The target is the spike base protein of the RCAP_Rcc01079 family from Sphingomonas.

Target sequence: MAYNASQYPNTPSSSVKRTAVITPSDTASILATKSIFVVSGGTVVLKCSEDSTAQTFANLPAFTELTFEVVAVLATGTTATDIRACY

Starting minibinder sequence: SEAEEIWRAVLSPEKGRRLEAELLRVLEEDRGLSPRLRKLAEDFVGMIRAARRHAGEMGEESPLYQVMREAHEKMMADPEFRRLMMRLVRAQ

Structure prediction before any mutation:
């Protein structure tokens, strides 16, 4: 039986409904994401919703999607210049 | 425009794969490629791969399409990189 993509319900993991530019900040939080999209390659320092400390993802290729619930992207250590929150 | 011609190649499955292969060859073989142009070429390979990975979400109204299109226009603003890309697209 052939599977038809139109049978899948809309879920957070199946599509991105909106994006927002993330301004890296050592103090501010963002609405927890479905994912982030690292448009310009580089290093991203971020906290997922359950992280107690920030995590470093070094040397990410441009246009990398991280399917993480991200609540902060820190300015210290982040070298990627275009990071989008995806919802 | 030149940027539009290159963008159409990014969105084409066949042309995108050939363009990716040519860029990877340039990255491996061109010893005179400046750090700036090397970074742009690497980023562009990433964009081609992302366009293929997200092909089901690449309608013009899609938020991901809009982000990638915007990034493409920024890369095409570099005239030296744009000329490199035009050579690769037209050599196919």
């Amino acid at each position: 039986m052939a599977y038809n993509a139109s049978q899948y319900p809309n879920t957070p993991s199946s599509s991105v409904k909106r994006t927002a530019v993330i301004t890296p900040s050592d103090t501010a939080s963002i609405l927890a994401t479905k994912s982030i999209f690292v448009v310009s390659g580089g290093t991203v320092v971020l906290k997922c919703s359950e992280d107690s400390t920030a995590q470093t993802f070094a040397n990410l290729p441009a246009f990398t999607e991280l399917t993480f619930e991200v609540v902060a992207v820190l300015a210290t250590g982040t070298t990627a210049t275009d990071i989008r929150a995806c919802y | 425009s030149e940027a539009e011609e290159i963008w159409r190649a990014v969105l084409s499955p066949e042309k995108g794969r050939r363009l990716e292969a040519e860029l990877l060859r340039v990255l491996e073989e061109d010893r005179g490629l400046s750090p700036r142009l090397r970074k742009l070429a690497e980023d562009f390979v990433g964009m081609i791969r992302a366009a293929r990975r997200h092909a089901g979400e690449m309608g013009e109204e899609s938020p991901l399409y809009q982000v990638m299109r915007e990034a493409h226009e920024k890369m095409m603003a570099d005239p030296e990189f744009r000329r490199l890309m035009m050579r690769l697209v037209r050599a196919q």

All structures and binding outcomes described here are computed predictions, not measurements.

## Round 1: position 67

The first mutation, V to T at position 67 in the binder's helix 4, is predicted to weaken binding. Valine lies against target T19, F37 and R84; threonine keeps only F37 of these and adds V39. The two are similar in size, so a hydroxyl probably suits this spot less well than a methyl. The starting design remains the reference, the best design so far.

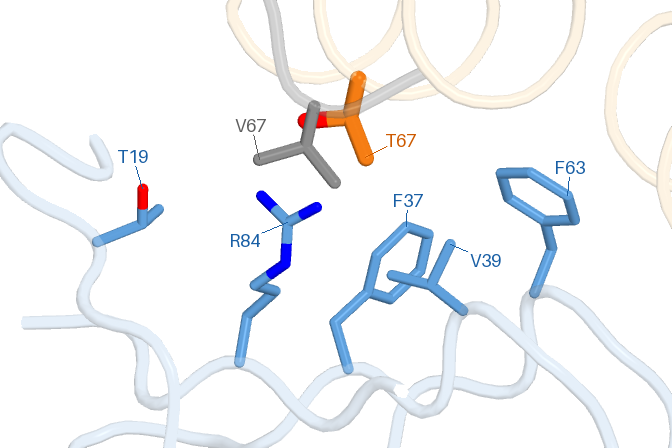
V to T at position 67 near target T19, F37, V39 and R84, with the old side chain gray, the new one orange and target residues blue. Here and below, any dashes link polar atoms that lie close in one sampled model; the discussion ignores those that don't recur across predictions.

## Round 2: position 70

Changing E to A at position 70, in helix 4, is computed to be favorable. A salt bridge to target R84 disappears, but binder K74 also stops sitting close to that arginine. Relief of this repulsion between positive charges may offset the loss. This variant becomes the reference.

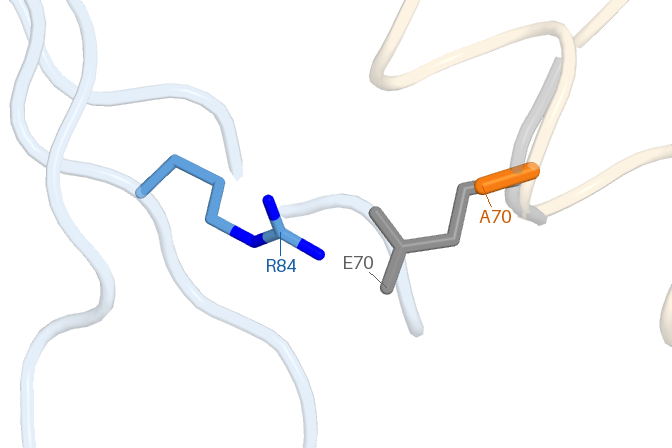
E to A at position 70, beside target R84.

## Round 3: position 64

L to F at position 64, in helix 4, is predicted to weaken binding. Both side chains meet target F37, while binder E57 loses a hydrogen bond to the backbone of target V16. The larger, rigid ring may disturb its surroundings, and leucine stays.

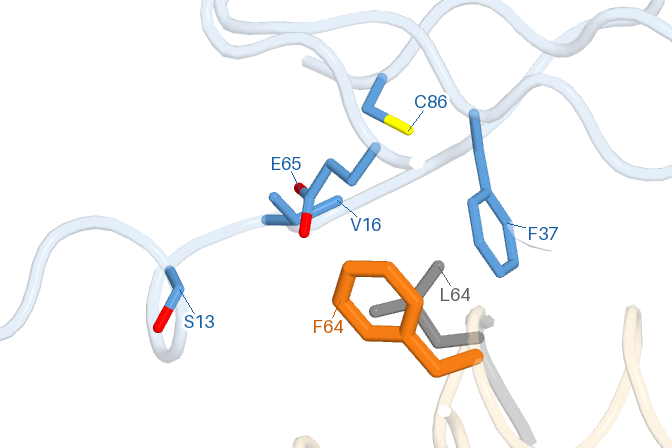
L to F at position 64, with target V16, F37 and E65.

## Round 4: positions 46, 47 and 57

This round combines G to A at position 46 and M to V at position 47, both in helix 3, with E to R at position 57 in a loop. The set is computed to be strongly unfavorable and is dropped. In the reference, binder G46 and M47 face target F63, and binder E57 meets target S15 and V16. The variant cannot be placed reliably on the target, so no single mutation can be blamed.

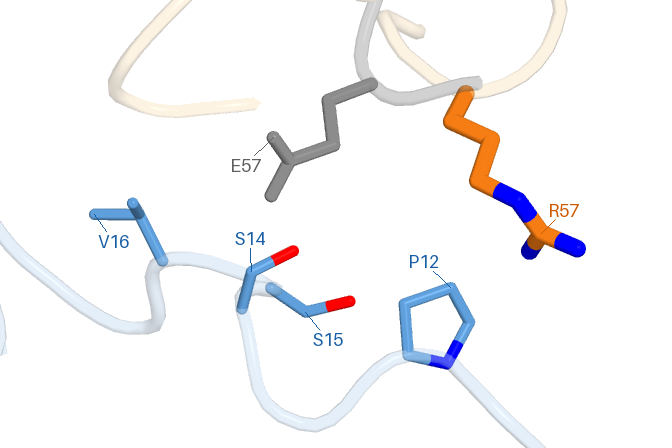
E to R at position 57 near target S15 and V16, with the variant overlaid on the earlier design's pose.

## Round 5: positions 39, 64 and 71

Together, K to G at position 39, L to Y at position 64 and A to R at position 71 are predicted to weaken binding. Tyrosine keeps target F37, reaches V16 and hydrogen-bonds to E65. Arginine meets target F63 as alanine does, and glycine gives up a faint contact with target S40. Binder M68 loses target F37, and binder E57 its hydrogen bond. Glycine may also loosen helix 3, but the effects cannot be separated, and none of the three is kept.

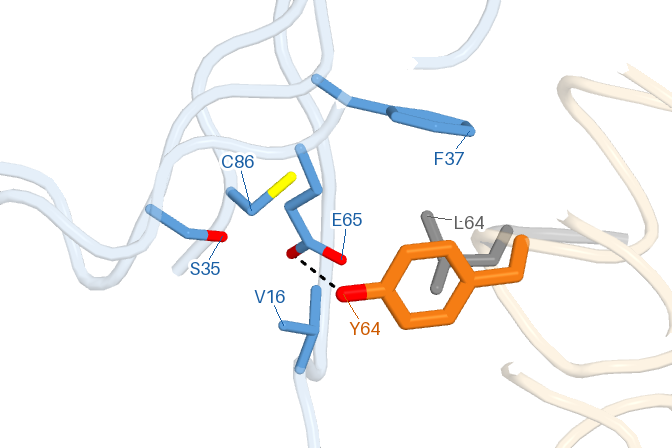
L to Y at position 64, among target V16, F37 and E65.

## Round 6: position 46

On its own, G to A at position 46 leaves predicted binding about the same. Glycine only grazes target A62 and F63; alanine rests against A62, and binder A50 gains contact with target F63. These additions bring no clear benefit, so the reference keeps glycine.

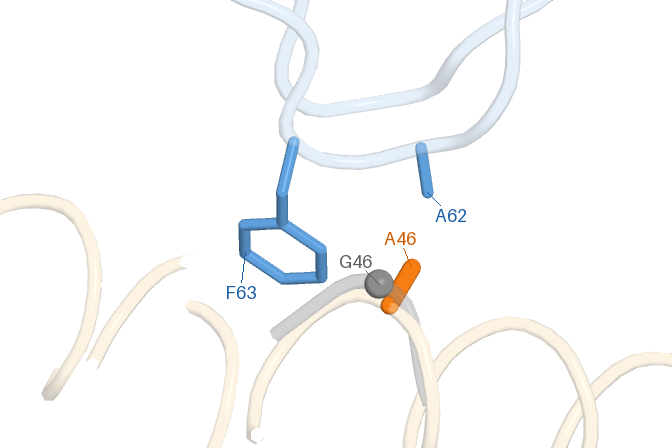
G to A at position 46, facing target A62 and F63.

## Round 7: position 47

M to F at position 47 is computed to be neutral and is not adopted. Either residue contacts target F63, and binder A50 now reaches target F37. In this setting, one large hydrophobic side chain seems able to stand in for the other.

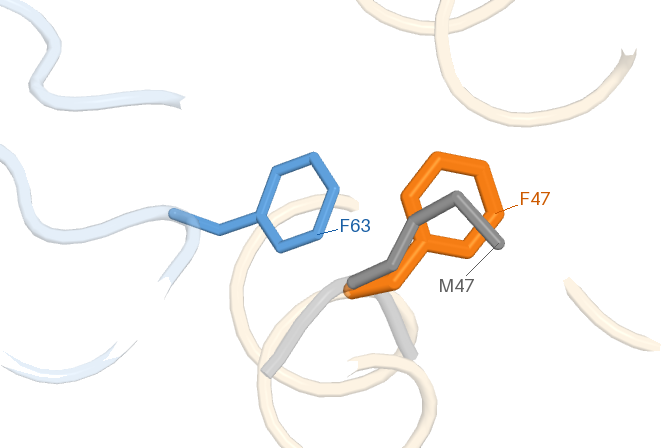
M to F at position 47, next to target F63.

## Round 8: positions 14, 59 and 70

Three mutations arrive together: E to R at position 14, G to P at position 59 and A to E at position 70. They are predicted to strengthen binding, and all enter the reference. Neither position 14, in helix 2, nor position 59, in a loop, has a lasting target contact before or after. Binder E70 recovers its salt bridge to target R84, binder K39 and D43 gain hydrogen bonds to target S40, and K39 also bonds to the backbone of target G41.

Proline may stiffen the loop, but no mutation is isolated here. Since removing E70 is computed to be favorable in round 2, the salt bridge cannot simply take the credit.

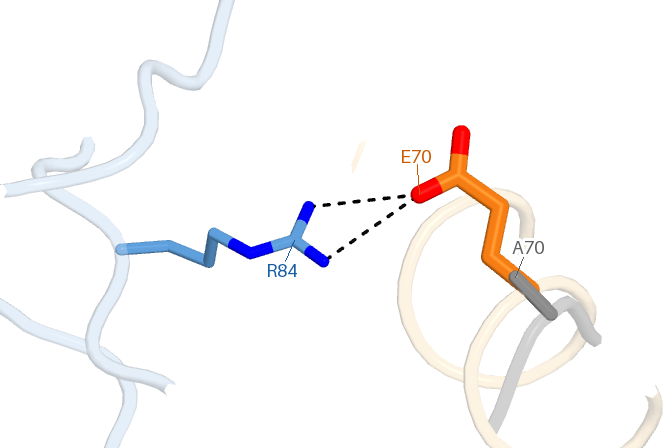
A to E at position 70, beside target R84.

## Round 9: position 68

M to F at position 68, in helix 4, is computed to be unfavorable. The ring touches target F37 and F63 just as methionine does, but the binder shifts, and its V67 and M75 lose F37 and F63 respectively. A new salt bridge from binder K74 to target D82 apparently fails to compensate. Methionine stays, and its flexibility may be what suits this site.

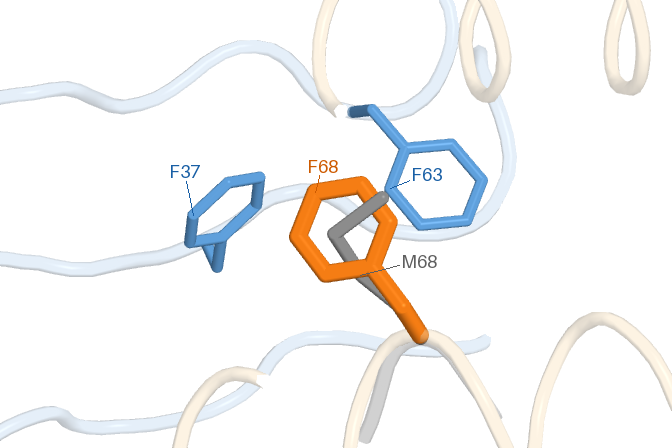
M to F at position 68 with target F37 and F63, the old binder overlaid on the new pose.

## Round 10: position 53

Predicted binding is essentially unchanged by R to M at position 53, in helix 3. Arginine donates a hydrogen bond to the backbone of target F63, whereas methionine finds no lasting partner. The bond thus looks dispensable here, though the reference retains arginine.

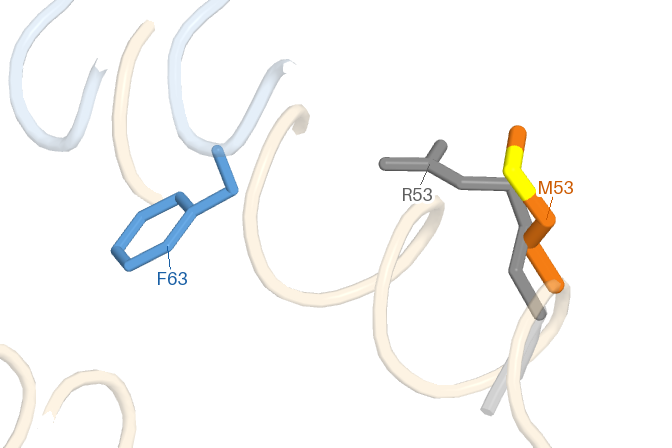
R to M at position 53, near target F63.

## Round 11: position 63

P to L at position 63, in helix 4, is predicted to weaken binding greatly. The binder's proline nestles against target V16, K17 and R18, while leucine reaches only V16. The binder moves, separating its M68 from target F37 and its M75 from target F63. The compact proline ring, which is retained, may help seat the whole helix.

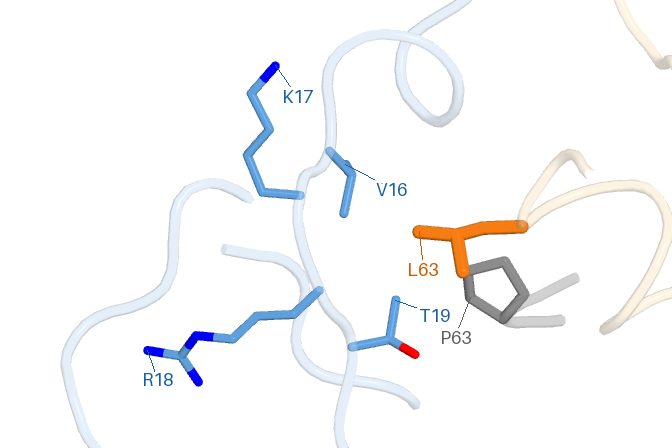
P to L at position 63, along target V16, K17, R18 and T19.

## Round 12: position 54

H to E at position 54, in helix 3, is computed to make little difference. Histidine only brushes target E65, and glutamate holds no steady contact, so there is probably little to lose. The reference stands.

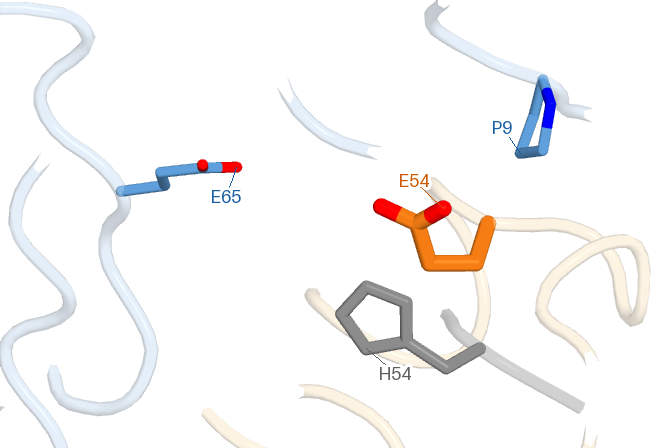
H to E at position 54, with target P9 and E65.

## Round 13: positions 46, 47 and 67

The combination of G to L at position 46, M to I at position 47 and V to W at position 67 is computed to be highly unfavorable. In the reference, the first two positions face target F63, and the third meets target T19, F37 and R84. No trustworthy arrangement emerges for the variant, which is discarded. Crowding by leucine and tryptophan is plausible, but there are no new contacts to confirm it.

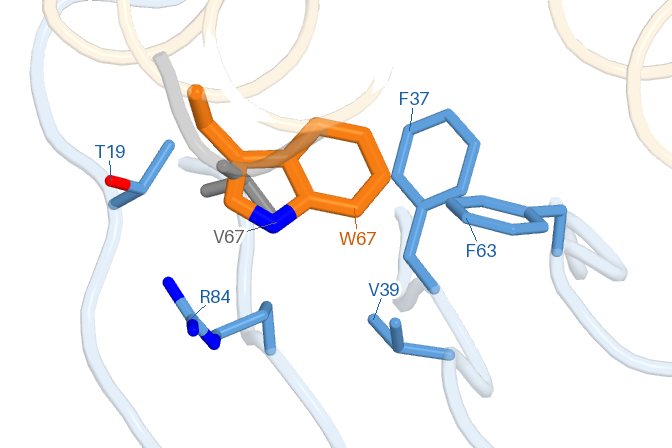
V to W at position 67, among target T19, F37, V39 and R84.

## Round 14: position 63

With P to D at position 63, binding is predicted to weaken sharply. Aspartate trades target V16, K17 and R18 for contact with T19, including a backbone hydrogen bond. The binder shifts and loses its hydrogen bonds to target S40 and G41. A hydrophobic and a charged replacement have now both displaced it, suggesting that proline's shape is what matters. Proline stays.

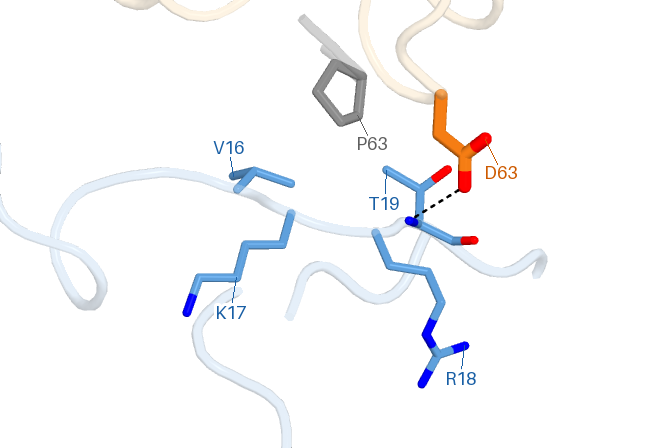
P to D at position 63, along target V16, K17, R18 and T19.

## Round 15: position 46

G to A at position 46, now made on the reference from round 8, is computed to be favorable and is carried forward. The added methyl turns a glancing approach into contact with target F63. Binder H54 gains a hydrogen bond to target E65 and binder V67 reaches target V39, although the hydrogen bonds to target S40 and G41 go.

Alanine may both fill a small gap and steady helix 3. The same mutation is neutral in round 6, a reminder that its effect can depend on the rest of the sequence.

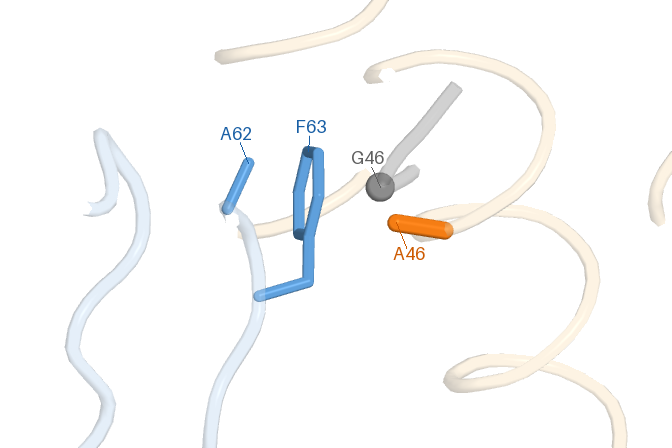
G to A at position 46, facing target A62 and F63.

## Round 16: position 57

The loop mutation E to A at position 57 is predicted to weaken binding substantially, so glutamate remains. Neither residue has a steady target contact here, yet binder P63 loses target V16 and binder V67 loses target V39. These contacts do not explain so large an effect; a change in the loop's shape is one possibility.

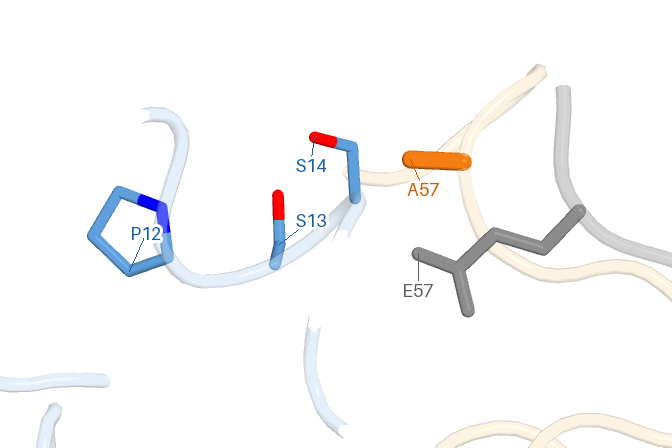
E to A at position 57, near target P12, S13 and S14.

## Round 17: position 53

R to N at position 53 is computed to be very unfavorable and is set aside. The hydrogen bond to the backbone of target F63 vanishes, and binder V67 loses target V39. Methionine gives up the same bond with no predicted cost in round 10, so asparagine's shortness or poor fit to helices is a likelier cause, although the reference has also changed.

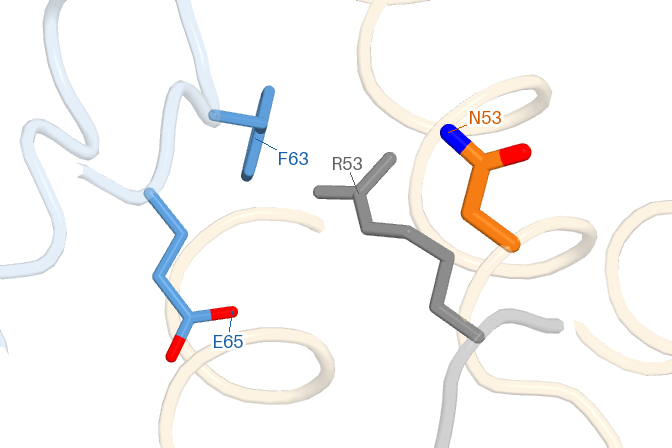
R to N at position 53, with target F63 and E65.

## Round 18: position 47

Repeated on the current reference, M to F at position 47 is predicted to weaken binding. Contact with target F63 persists, but binder P63 and V67 lose target V16 and V39 respectively. The ring tolerated in round 7 may have less room now that alanine is its neighbor. Methionine is kept.

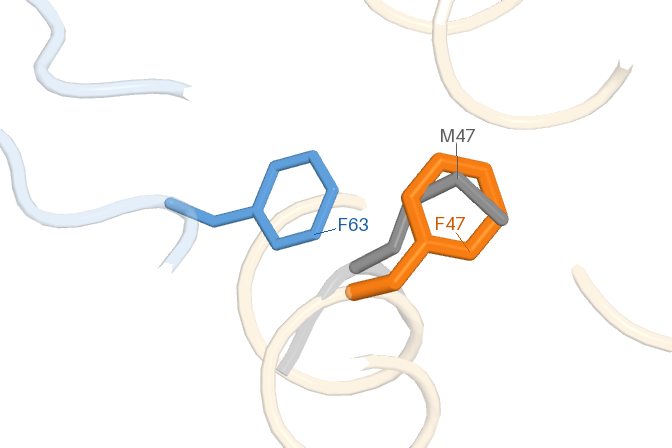
M to F at position 47, next to target F63.

## Round 19: position 64

Changing L to N at position 64 is computed to be strongly unfavorable. Leucine sits against target V16 and F37, whereas asparagine merely skims them, along with E65 and C86. A small polar amide probably covers this hydrophobic patch poorly, and the reference keeps leucine.

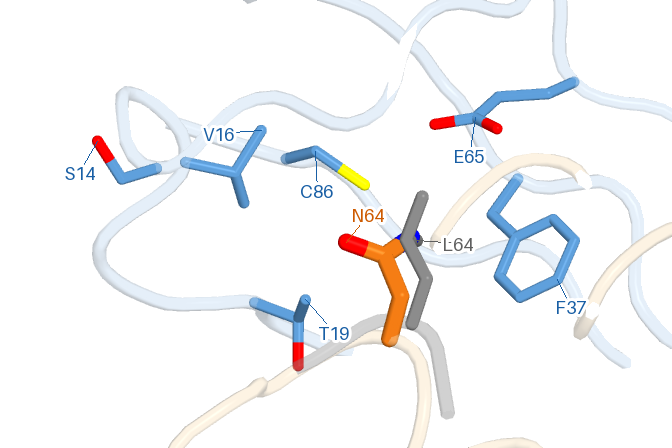
L to N at position 64, among target V16, F37, E65 and C86.

## The final design

The best design overall is the reference from round 15, predicted to bind far more strongly than the start. It carries E to R at position 14, G to A at position 46 and G to P at position 59, with position 70 back at its original glutamate.

Final sequence: SEAEEIWRAVLSPRKGRRLEAELLRVLEEDRGLSPRLRKLAEDFVAMIRAARRHAGEMPEESPLYQVMREAHEKMMADPEFRRLMMRLVRAQ

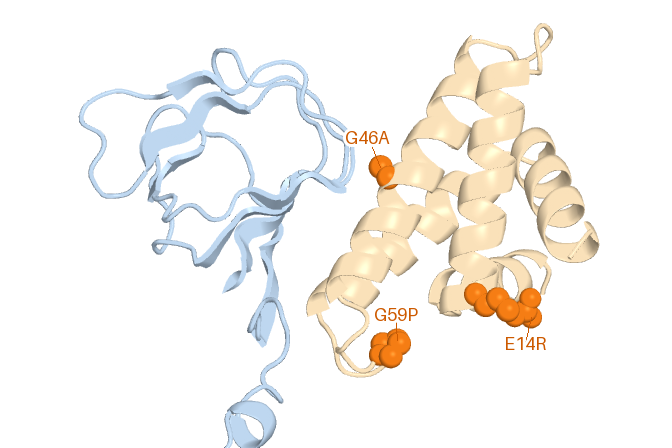
The final complex, with the target pale blue, the binder pale orange and side chains that differ from the start as orange spheres.

## What this target wants

The predictions favor two helices that cover target F37 and F63 with closely fitting hydrophobic side chains. Binder A46, M47, M68, A71 and M75 surround target F63, while binder L64, V67 and M68 cover target F37. The preferred residues are a small alanine at 46, flexible methionines at 47 and 68, and aliphatic leucine and valine at 64 and 67. Proline at binder position 63, against target V16 to R18, is strongly preferred to both alternatives tried.

Around this core, the predictions favor a long side chain at binder position 53 and glutamate over alanine at 57. Individual polar contacts, including the salt bridge to target R84, show no clear benefit of their own, and binder R14 and P59 are supported only as part of a combination. The changes to avoid, by these predictions, are polar residues at 64 or 67, aromatic rings at 64 or 68, phenylalanine at 47 in the final design, asparagine at 53, and replacement of the proline at 63.